Researcher: The target is Gar1, a protein of the H/ACA RNA-protein complex, from the TACK group of archaea. The binder is a nanobody, numbered sequentially along its chain.

Target: MSPRLVFNWVIVAILRRIGKILSAVPSGHFLASAEHVPKLGTLLFSSSGKELGRVEDVLGPVSSPFLLVRPHSNSVLPGAQLFVKRGRASERRNKIG

Starting nanobody: QVQLVESGGGLVQAGGSLTLSCVASGRTDSIYTMGWFRQAPGKEREFVAAINWSSGSTNYADSVKGRFTISRDDAKNTVYLQMNSLKPEETAVYYCAASDFLSPTTDPEFYDYWGQGTQVTVSS

In silico complex, binder last:
Amino acid sequence: MSPRLVFNWVIVAILRRIGKILSAVPSGHFLASAEHVPKLGTLLFSSSGKELGRVEDVLGPVSSPFLLVRPHSNSVLPGAQLFVKRGRASERRNKIG
Amino acid sequence: QVQLVESGGGLVQAGGSLTLSCVASGRTDSIYTMGWFRQAPGKEREFVAAINWSSGSTNYADSVKGRFTISRDDAKNTVYLQMNSLKPEETAVYYCAASDFLSPTTDPEFYDYWGQGTQVTVSS
Repeated sequence: MSPRLVFNWVIVAILRRIGKILSAVPSGHFLASAEHVPKLGTLLFSSSGKELGRVEDVLGPVSSPFLLVRPHSNSVLPGAQLFVKRGRASERRNKIG
Repeated sequence: QVQLVESGGGLVQAGGSLTLSCVASGRTDSIYTMGWFRQAPGKEREFVAAINWSSGSTNYADSVKGRFTISRDDAKNTVYLQMNSLKPEETAVYYCAASDFLSPTTDPEFYDYWGQGTQVTVSS
């Protein structure tokens, strides 16, 4: 029976893919498909961690949902993958002191 | 700040039934999805079922479709997992999980809150 070890836990923001950009729409928003549907207001990022926008609305049937994305960047292209940041505890070696 | 407490685990014979419960407390108004995962000894934690509070939309692992039913009781902030026709390979610790995501996702990394688990043992 091992005693509980004390570790320095670090929460690291991990990018998780949730969908992709389909097109721009006339209102200036982007339409995206979503494999995982975040709540309204969730920030969306590129694979490199660049903030692209946020979820403004969820549209379409439950089996094939779409996101209406309010953009924070003008450099988003159709097919670009969309990510959310999620916290993940990671174990690090203990330091003395 | 959400706490999840599972109950209803135990020993059951193969082919039998068992109902698990998970009570959510704390700031539950930020939770949109609750689900169940399980972990057998020596294996990775795997998805079982999830439900969206608002839509009632559900998702089930293929291995449990037709035998397990997830449901909710909004007044009690409780989700249930009805497990029928249980098989010995379904022996595992069952964990309740919750997410602020709207879809009942199968990926445990999208769930922010976890219970302590309840043991289910299916004897042959």

Where is the site?

Modeller: It spans the target's strand residues Arg16, Ile18, Val58, Val84, Arg86 and Arg88, and loop residues His36 to Leu40 and Val62, mixing positive charges with hydrophobic side chains. The nanobody approaches mainly through CDR3. Every structure and binding effect here is computed, a plausible guess and not a measurement.

Researcher: The first design carries F101I and E109D, both in CDR3. How does it fare?

Modeller: Computed binding goes down, so the start remains the incumbent. The binder's Phe101 lies against the target's Ile18, His36, Val37, Pro38, Val84 and Arg86, whereas isoleucine reaches only Val37 and Pro38. At binder position 109, the salt bridge moves from target Arg88 to Arg16. Losing the broad ring is the likelier cost, though the mutations come together.

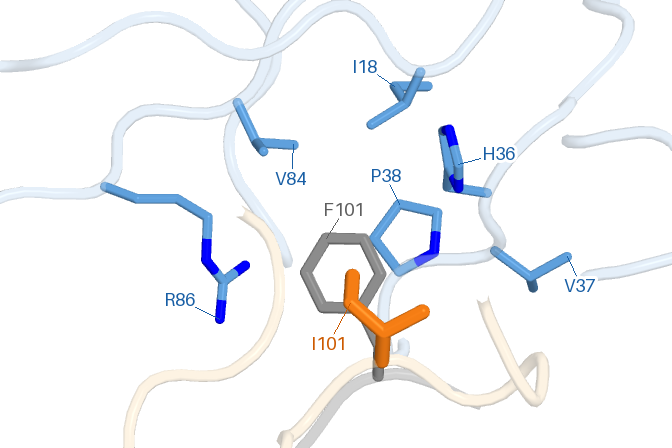
F101I beside target Ile18, His36, Val37, Pro38, Val84 and Arg86, with the old side chain gray, the new one orange and target residues blue. These views use one predicted model apiece and draw its polar contacts as dashes; some don't hold up in repeat predictions, and the text doesn't count them.

Researcher: What about D100N with D112E?

Modeller: The pair is predicted to impair binding severely, leaving no reliable pose. In the incumbent, Asp100 forms salt bridges with the target's Lys39 and Arg86, and Asp112 also pairs with Arg86. Asparagine removes one charge and glutamate lengthens the other side chain, so either could upset this network.

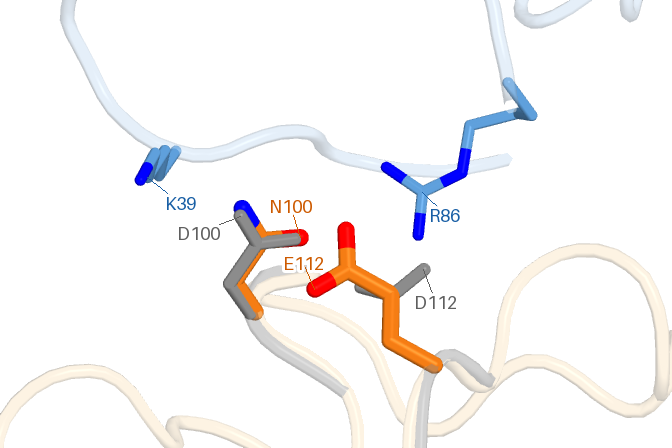
D100N and D112E laid onto the earlier pose, near target Lys39 and Arg86.

Researcher: And D100G with S103D?

Modeller: Computed binding drops steeply, and the nanobody cannot be placed with confidence. Glycine gives up the salt bridges of the binder's Asp100. Its Ser103 hydrogen-bonds to the backbone of target Val37, and aspartate, charged and without a hydroxyl to donate, may suit that spot poorly.

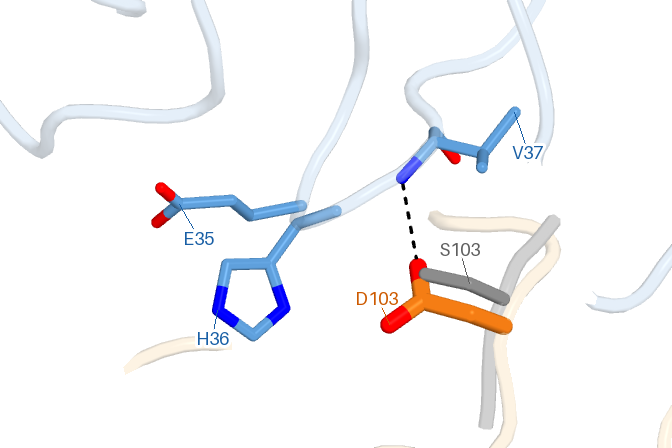
S103D near target Glu35, His36 and Val37.

Researcher: Suppose S103I and T105I come together.

Modeller: They are predicted to impair binding greatly, and no dependable pose emerges. The binder's Ser103 and Thr105 hydrogen-bond to the target's Val37 and His36, respectively. Isoleucines replace both hydroxyls with hydrocarbon, presumably leaving polar partners unsatisfied.

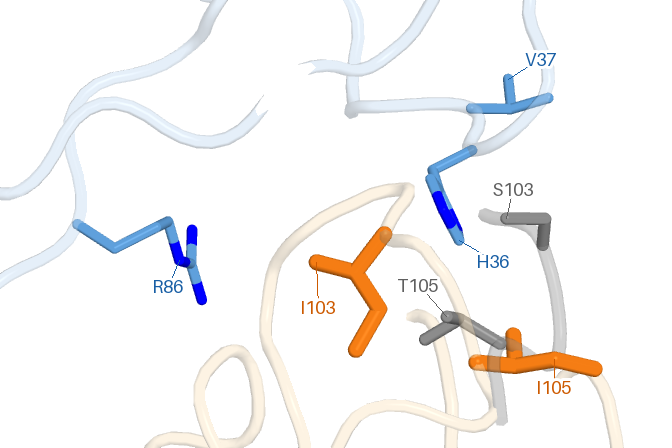
S103I and T105I laid onto the earlier pose, near target His36, Val37 and Arg86.

Researcher: What happens with E109D and F110L?

Modeller: Computed binding goes up, and this design becomes the incumbent. The binder's Asp109 forms salt bridges with both Arg16 and Arg88 of the target, where glutamate bridged only to Arg88. Its Leu110 keeps the packing on target Arg16 and His36 and rests against Arg86, but loses Ile18 and a backbone hydrogen bond to Arg86. Binder Thr105 now packs on His36 too. Better charge pairing may help, but neither mutation is isolated.

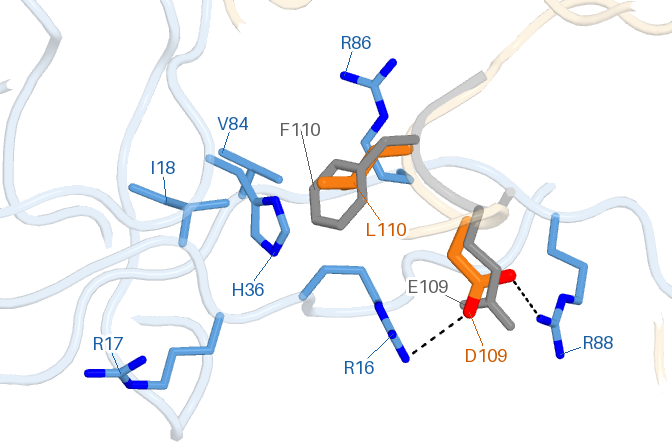
F110L and E109D among target Arg16, Ile18, His36, Arg86 and Arg88.

Researcher: How about S57I in CDR2, with L102Y in CDR3?

Modeller: These are predicted to improve binding, and both are carried forward. The binder's Ser57 only grazes target Val62, while isoleucine settles against it. Binder Tyr102 keeps leucine's backbone hydrogen bond with target Val37 and its packing along Val37, Pro38 and Lys39. It also reaches Leu40 and Val58 and hydrogen-bonds to the Leu40 backbone. Both mutations cover more hydrophobic surface, a plausible source of the gain.

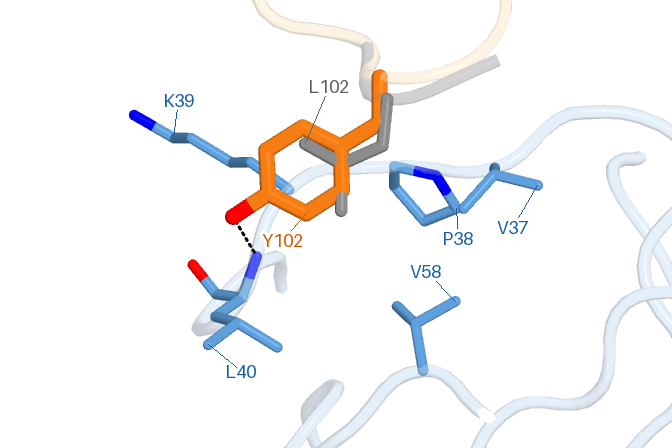
L102Y beside target Val37, Pro38, Lys39, Leu40 and Val58.

Researcher: What do N52S and T105S do?

Modeller: Computed binding is essentially unchanged, so the incumbent stays. Binder position 52, in CDR2, has no lasting target contact either way. Serine at 105 keeps the hydrogen bond to target His36 but, lacking threonine's methyl, loses the packing there.

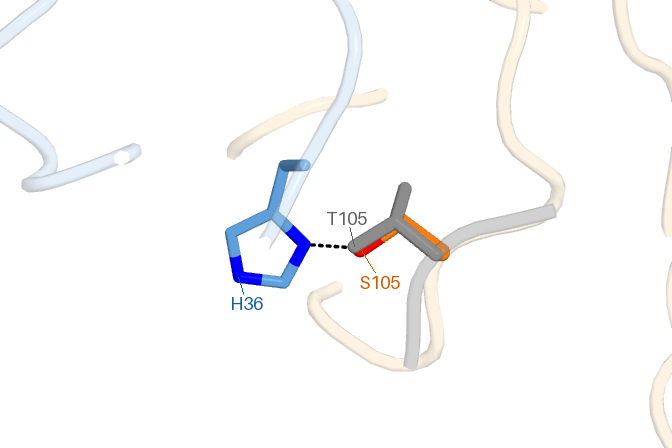
T105S beside target His36.

Researcher: And S103P with L110M?

Modeller: Computed binding falls sharply, with no trustworthy pose. Proline has neither a backbone NH nor a hydroxyl, so it could break the hydrogen bonding between binder Ser103 and target Val37. Methionine also replaces the branched leucine lying against target Arg16 and His36, and its share is unknown.

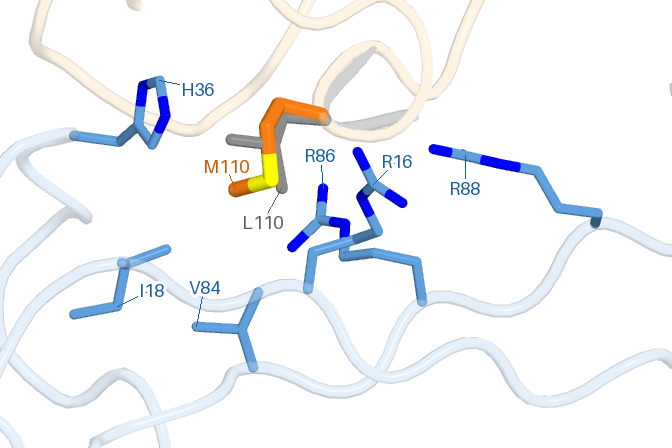
L110M laid onto the earlier pose, near target Arg16, Ile18, His36 and Arg86.

Researcher: What if T33A, in CDR1, accompanies T105S?

Modeller: That is predicted to impair binding, and the incumbent stands. Neither residue at binder position 33 touches the target consistently. Ser105 again keeps its hydrogen bond to target His36 and loses the packing, while binder Ser103 picks up contact with that histidine. These small shifts don't explain the decline.

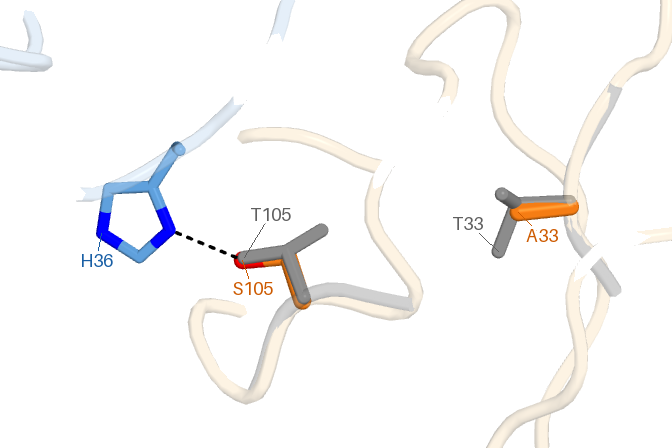
T105S and T33A, with target His36.

Researcher: How does F101I fare with D109A?

Modeller: Computed binding goes far down, and the pose becomes uncertain. The design surrenders both the binder's Phe101 ring and the salt bridge from its Asp109 to target Arg16. The earlier F101I design kept an acid at 109 and held its pose, which hints that the charge matters, although the incumbent differs now.

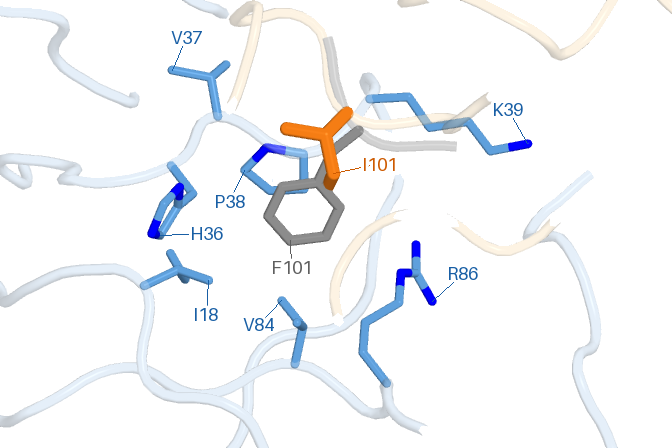
F101I near target Ile18, His36, Val37, Pro38, Val84 and Arg86.

Researcher: What about F101M with D107E?

Modeller: This design is predicted to impair binding heavily. Methionine at binder position 101 keeps the target's His36, Val37 and Pro38 but loses Ile18, Val84 and Arg86, suggesting that a flexible chain cannot cover what the flat ring does. The incumbent's Asp107 forms a salt bridge with target Arg16, whereas the longer glutamate merely brushes His36. Binder Thr105 also stops packing on His36.

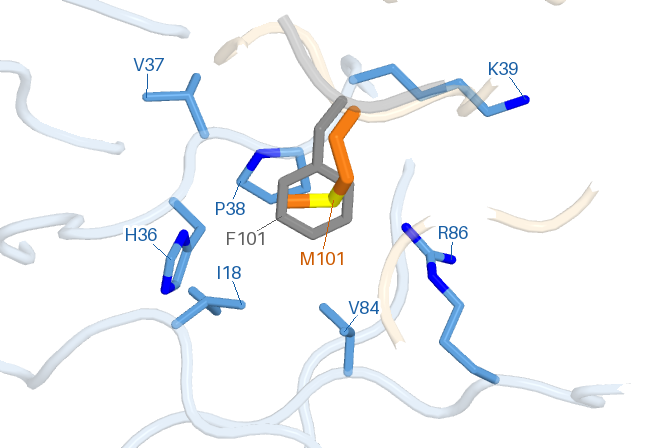
F101M near target Ile18, His36, Val37, Pro38, Val84 and Arg86.

Researcher: And T33A together with S99T?

Modeller: Computed binding holds about level, and neither mutation is kept. Binder position 33 still has no stable contact. Threonine at 99, in CDR3, just grazes target Arg86, and binder Thr105 loses its packing on target His36, both minor changes.

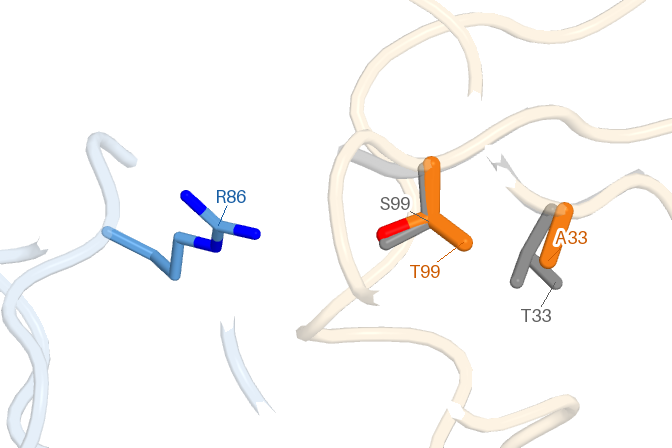
S99T and T33A, with target Arg86.

Researcher: What does T33A do alongside W53L?

Modeller: The pair is predicted to improve binding, giving a new incumbent. Neither binder position makes lasting contact with the target, before or after, so the contacts offer no explanation. Smaller side chains in CDR1 and CDR2 might let the loops settle differently, but that is speculation.

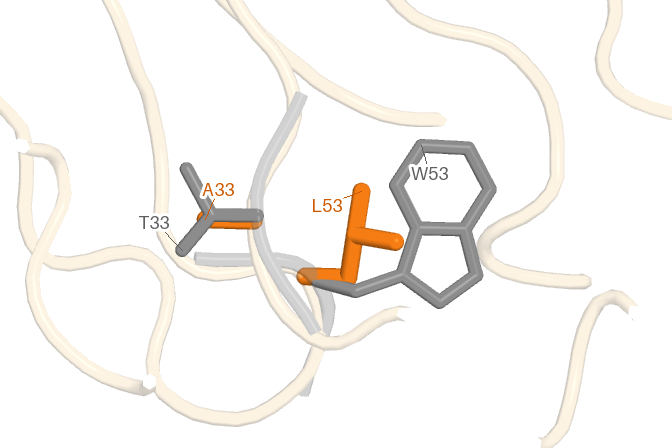
T33A and W53L, with no target residue close enough to draw.

Researcher: Consider Y32R with L110R.

Modeller: Computed binding plunges, and no convincing pose remains. The binder's Tyr32, in CDR1, rests on target Lys39, and its Leu110 on Arg16 and His36. Each mutation puts a positive charge beside a positive target residue, so repulsion is a reasonable inference.

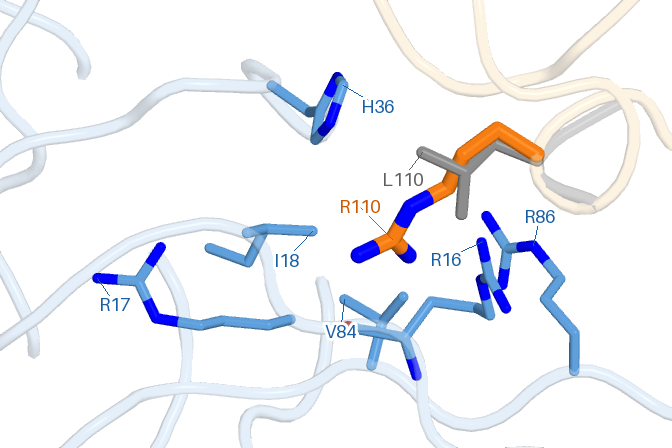
L110R laid onto the earlier pose, near target Arg16, Arg17, His36 and Arg86.

Researcher: How about S99T with T105S?

Modeller: They are predicted to leave binding much the same, so the incumbent remains. Binder Thr99 again only skims target Arg86, and Ser105 this time keeps both the hydrogen bond and the packing with target His36.

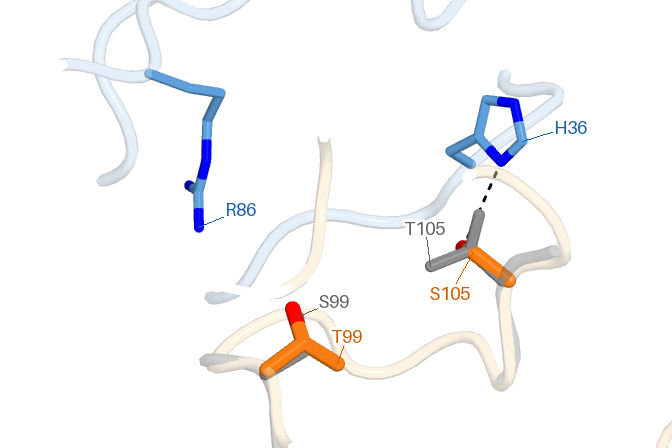
T105S and S99T, with target His36 and Arg86.

Researcher: What comes of Y32D and D100Y?

Modeller: Swapping these residues is predicted to impair binding drastically, with no credible pose. The binder loses Tyr32's packing on target Lys39 and Asp100's salt bridges to Lys39 and Arg86. Net charge is unchanged, which suggests that the placement of the acid and the ring matters.

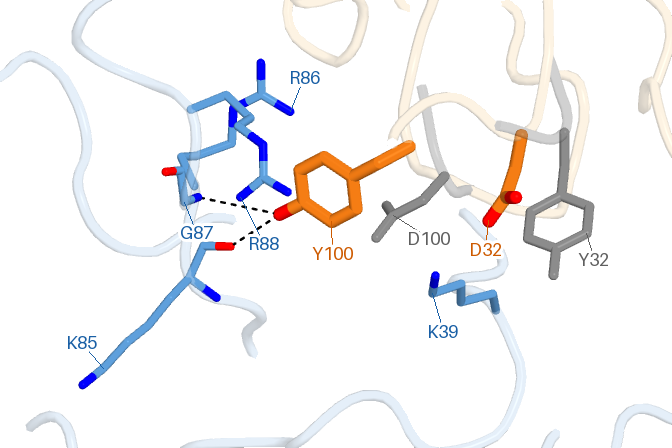
D100Y and Y32D near target Lys39, Lys85, Arg86 and Arg88.

Researcher: And F101Y with Y102S?

Modeller: Computed binding goes down a long way, and the pose is unresolved. Serine is too short to match binder Tyr102's reach to target Leu40 and Val58. Tyrosine at 101 adds a hydroxyl to a ring in largely hydrophobic surroundings. Either could be responsible.

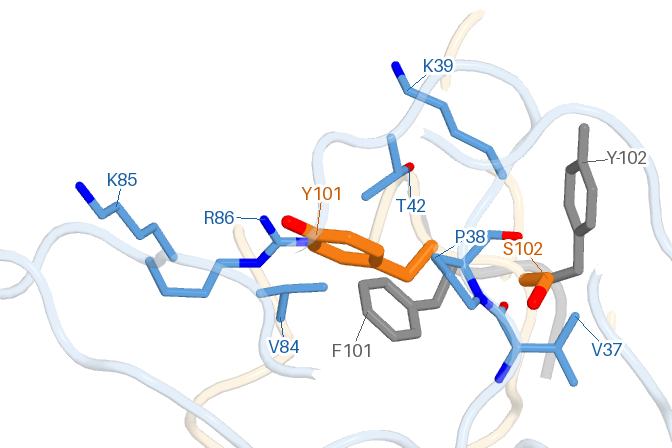
F101Y and Y102S laid onto the earlier pose, near target Val37, Pro38, Lys39, Val84 and Arg86.

Researcher: What if F101Y is paired with T105S?

Modeller: It is predicted to impair binding severely, again without a reliable pose. Serine at binder position 105 kept its hydrogen bond to target His36 in the other designs, so suspicion falls on Tyr101, though it never appears alone. Its hydroxyl may lack room or a partner near the target's Ile18 and Val84.

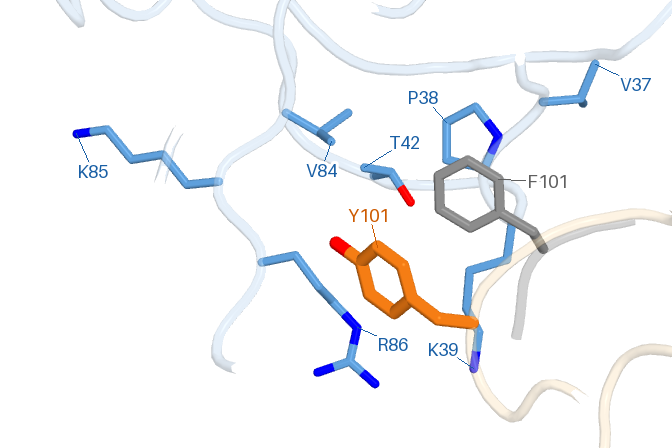
F101Y near target Val37, Pro38, Lys39, Val84 and Arg86.

Researcher: Which design is best overall?

Modeller: The incumbent, carrying T33A, W53L, S57I, L102Y, E109D and F110L. Its computed binding is far above the start's, although the predicted interface is only moderately confident.

Final nanobody: QVQLVESGGGLVQAGGSLTLSCVASGRTDSIYAMGWFRQAPGKEREFVAAINLSSGITNYADSVKGRFTISRDDAKNTVYLQMNSLKPEETAVYYCAASDFYSPTTDPDLYDYWGQGTQVTVSS

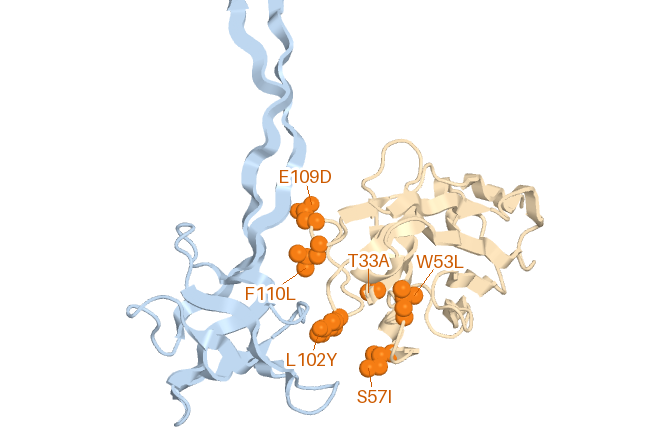
The final complex, with the target pale blue, the binder pale orange and side chains that differ from the start as orange spheres.

Researcher: So what does this target want from a binder?

Modeller: The predictions favor a hydrophobic CDR3 core flanked by acids, with the caution that every mutation came paired. On the binder, that means phenylalanine at 101, spanning the target's Ile18, Val84 and His36 to Pro38, and tyrosine at 102, reaching Leu40 and Val58. Small hydroxyl side chains at binder positions 103 and 105 suit the target's Val37 backbone and His36. Aspartates at 100 and 112 meet target Arg86, with Asp100 also holding Lys39, while those at 107 and 109 meet Arg16, with Asp109 also reaching Arg88. Around these, the binder's Tyr32, Ile57 and Leu110 pack on target Lys39, Val62 and Arg16, respectively.

The predictions argue against replacing the binder's Phe101, even with tyrosine, or its Ser103, and against removing those aspartates or lengthening them to glutamate. They also disfavor positive charges facing the target's lysine and arginines.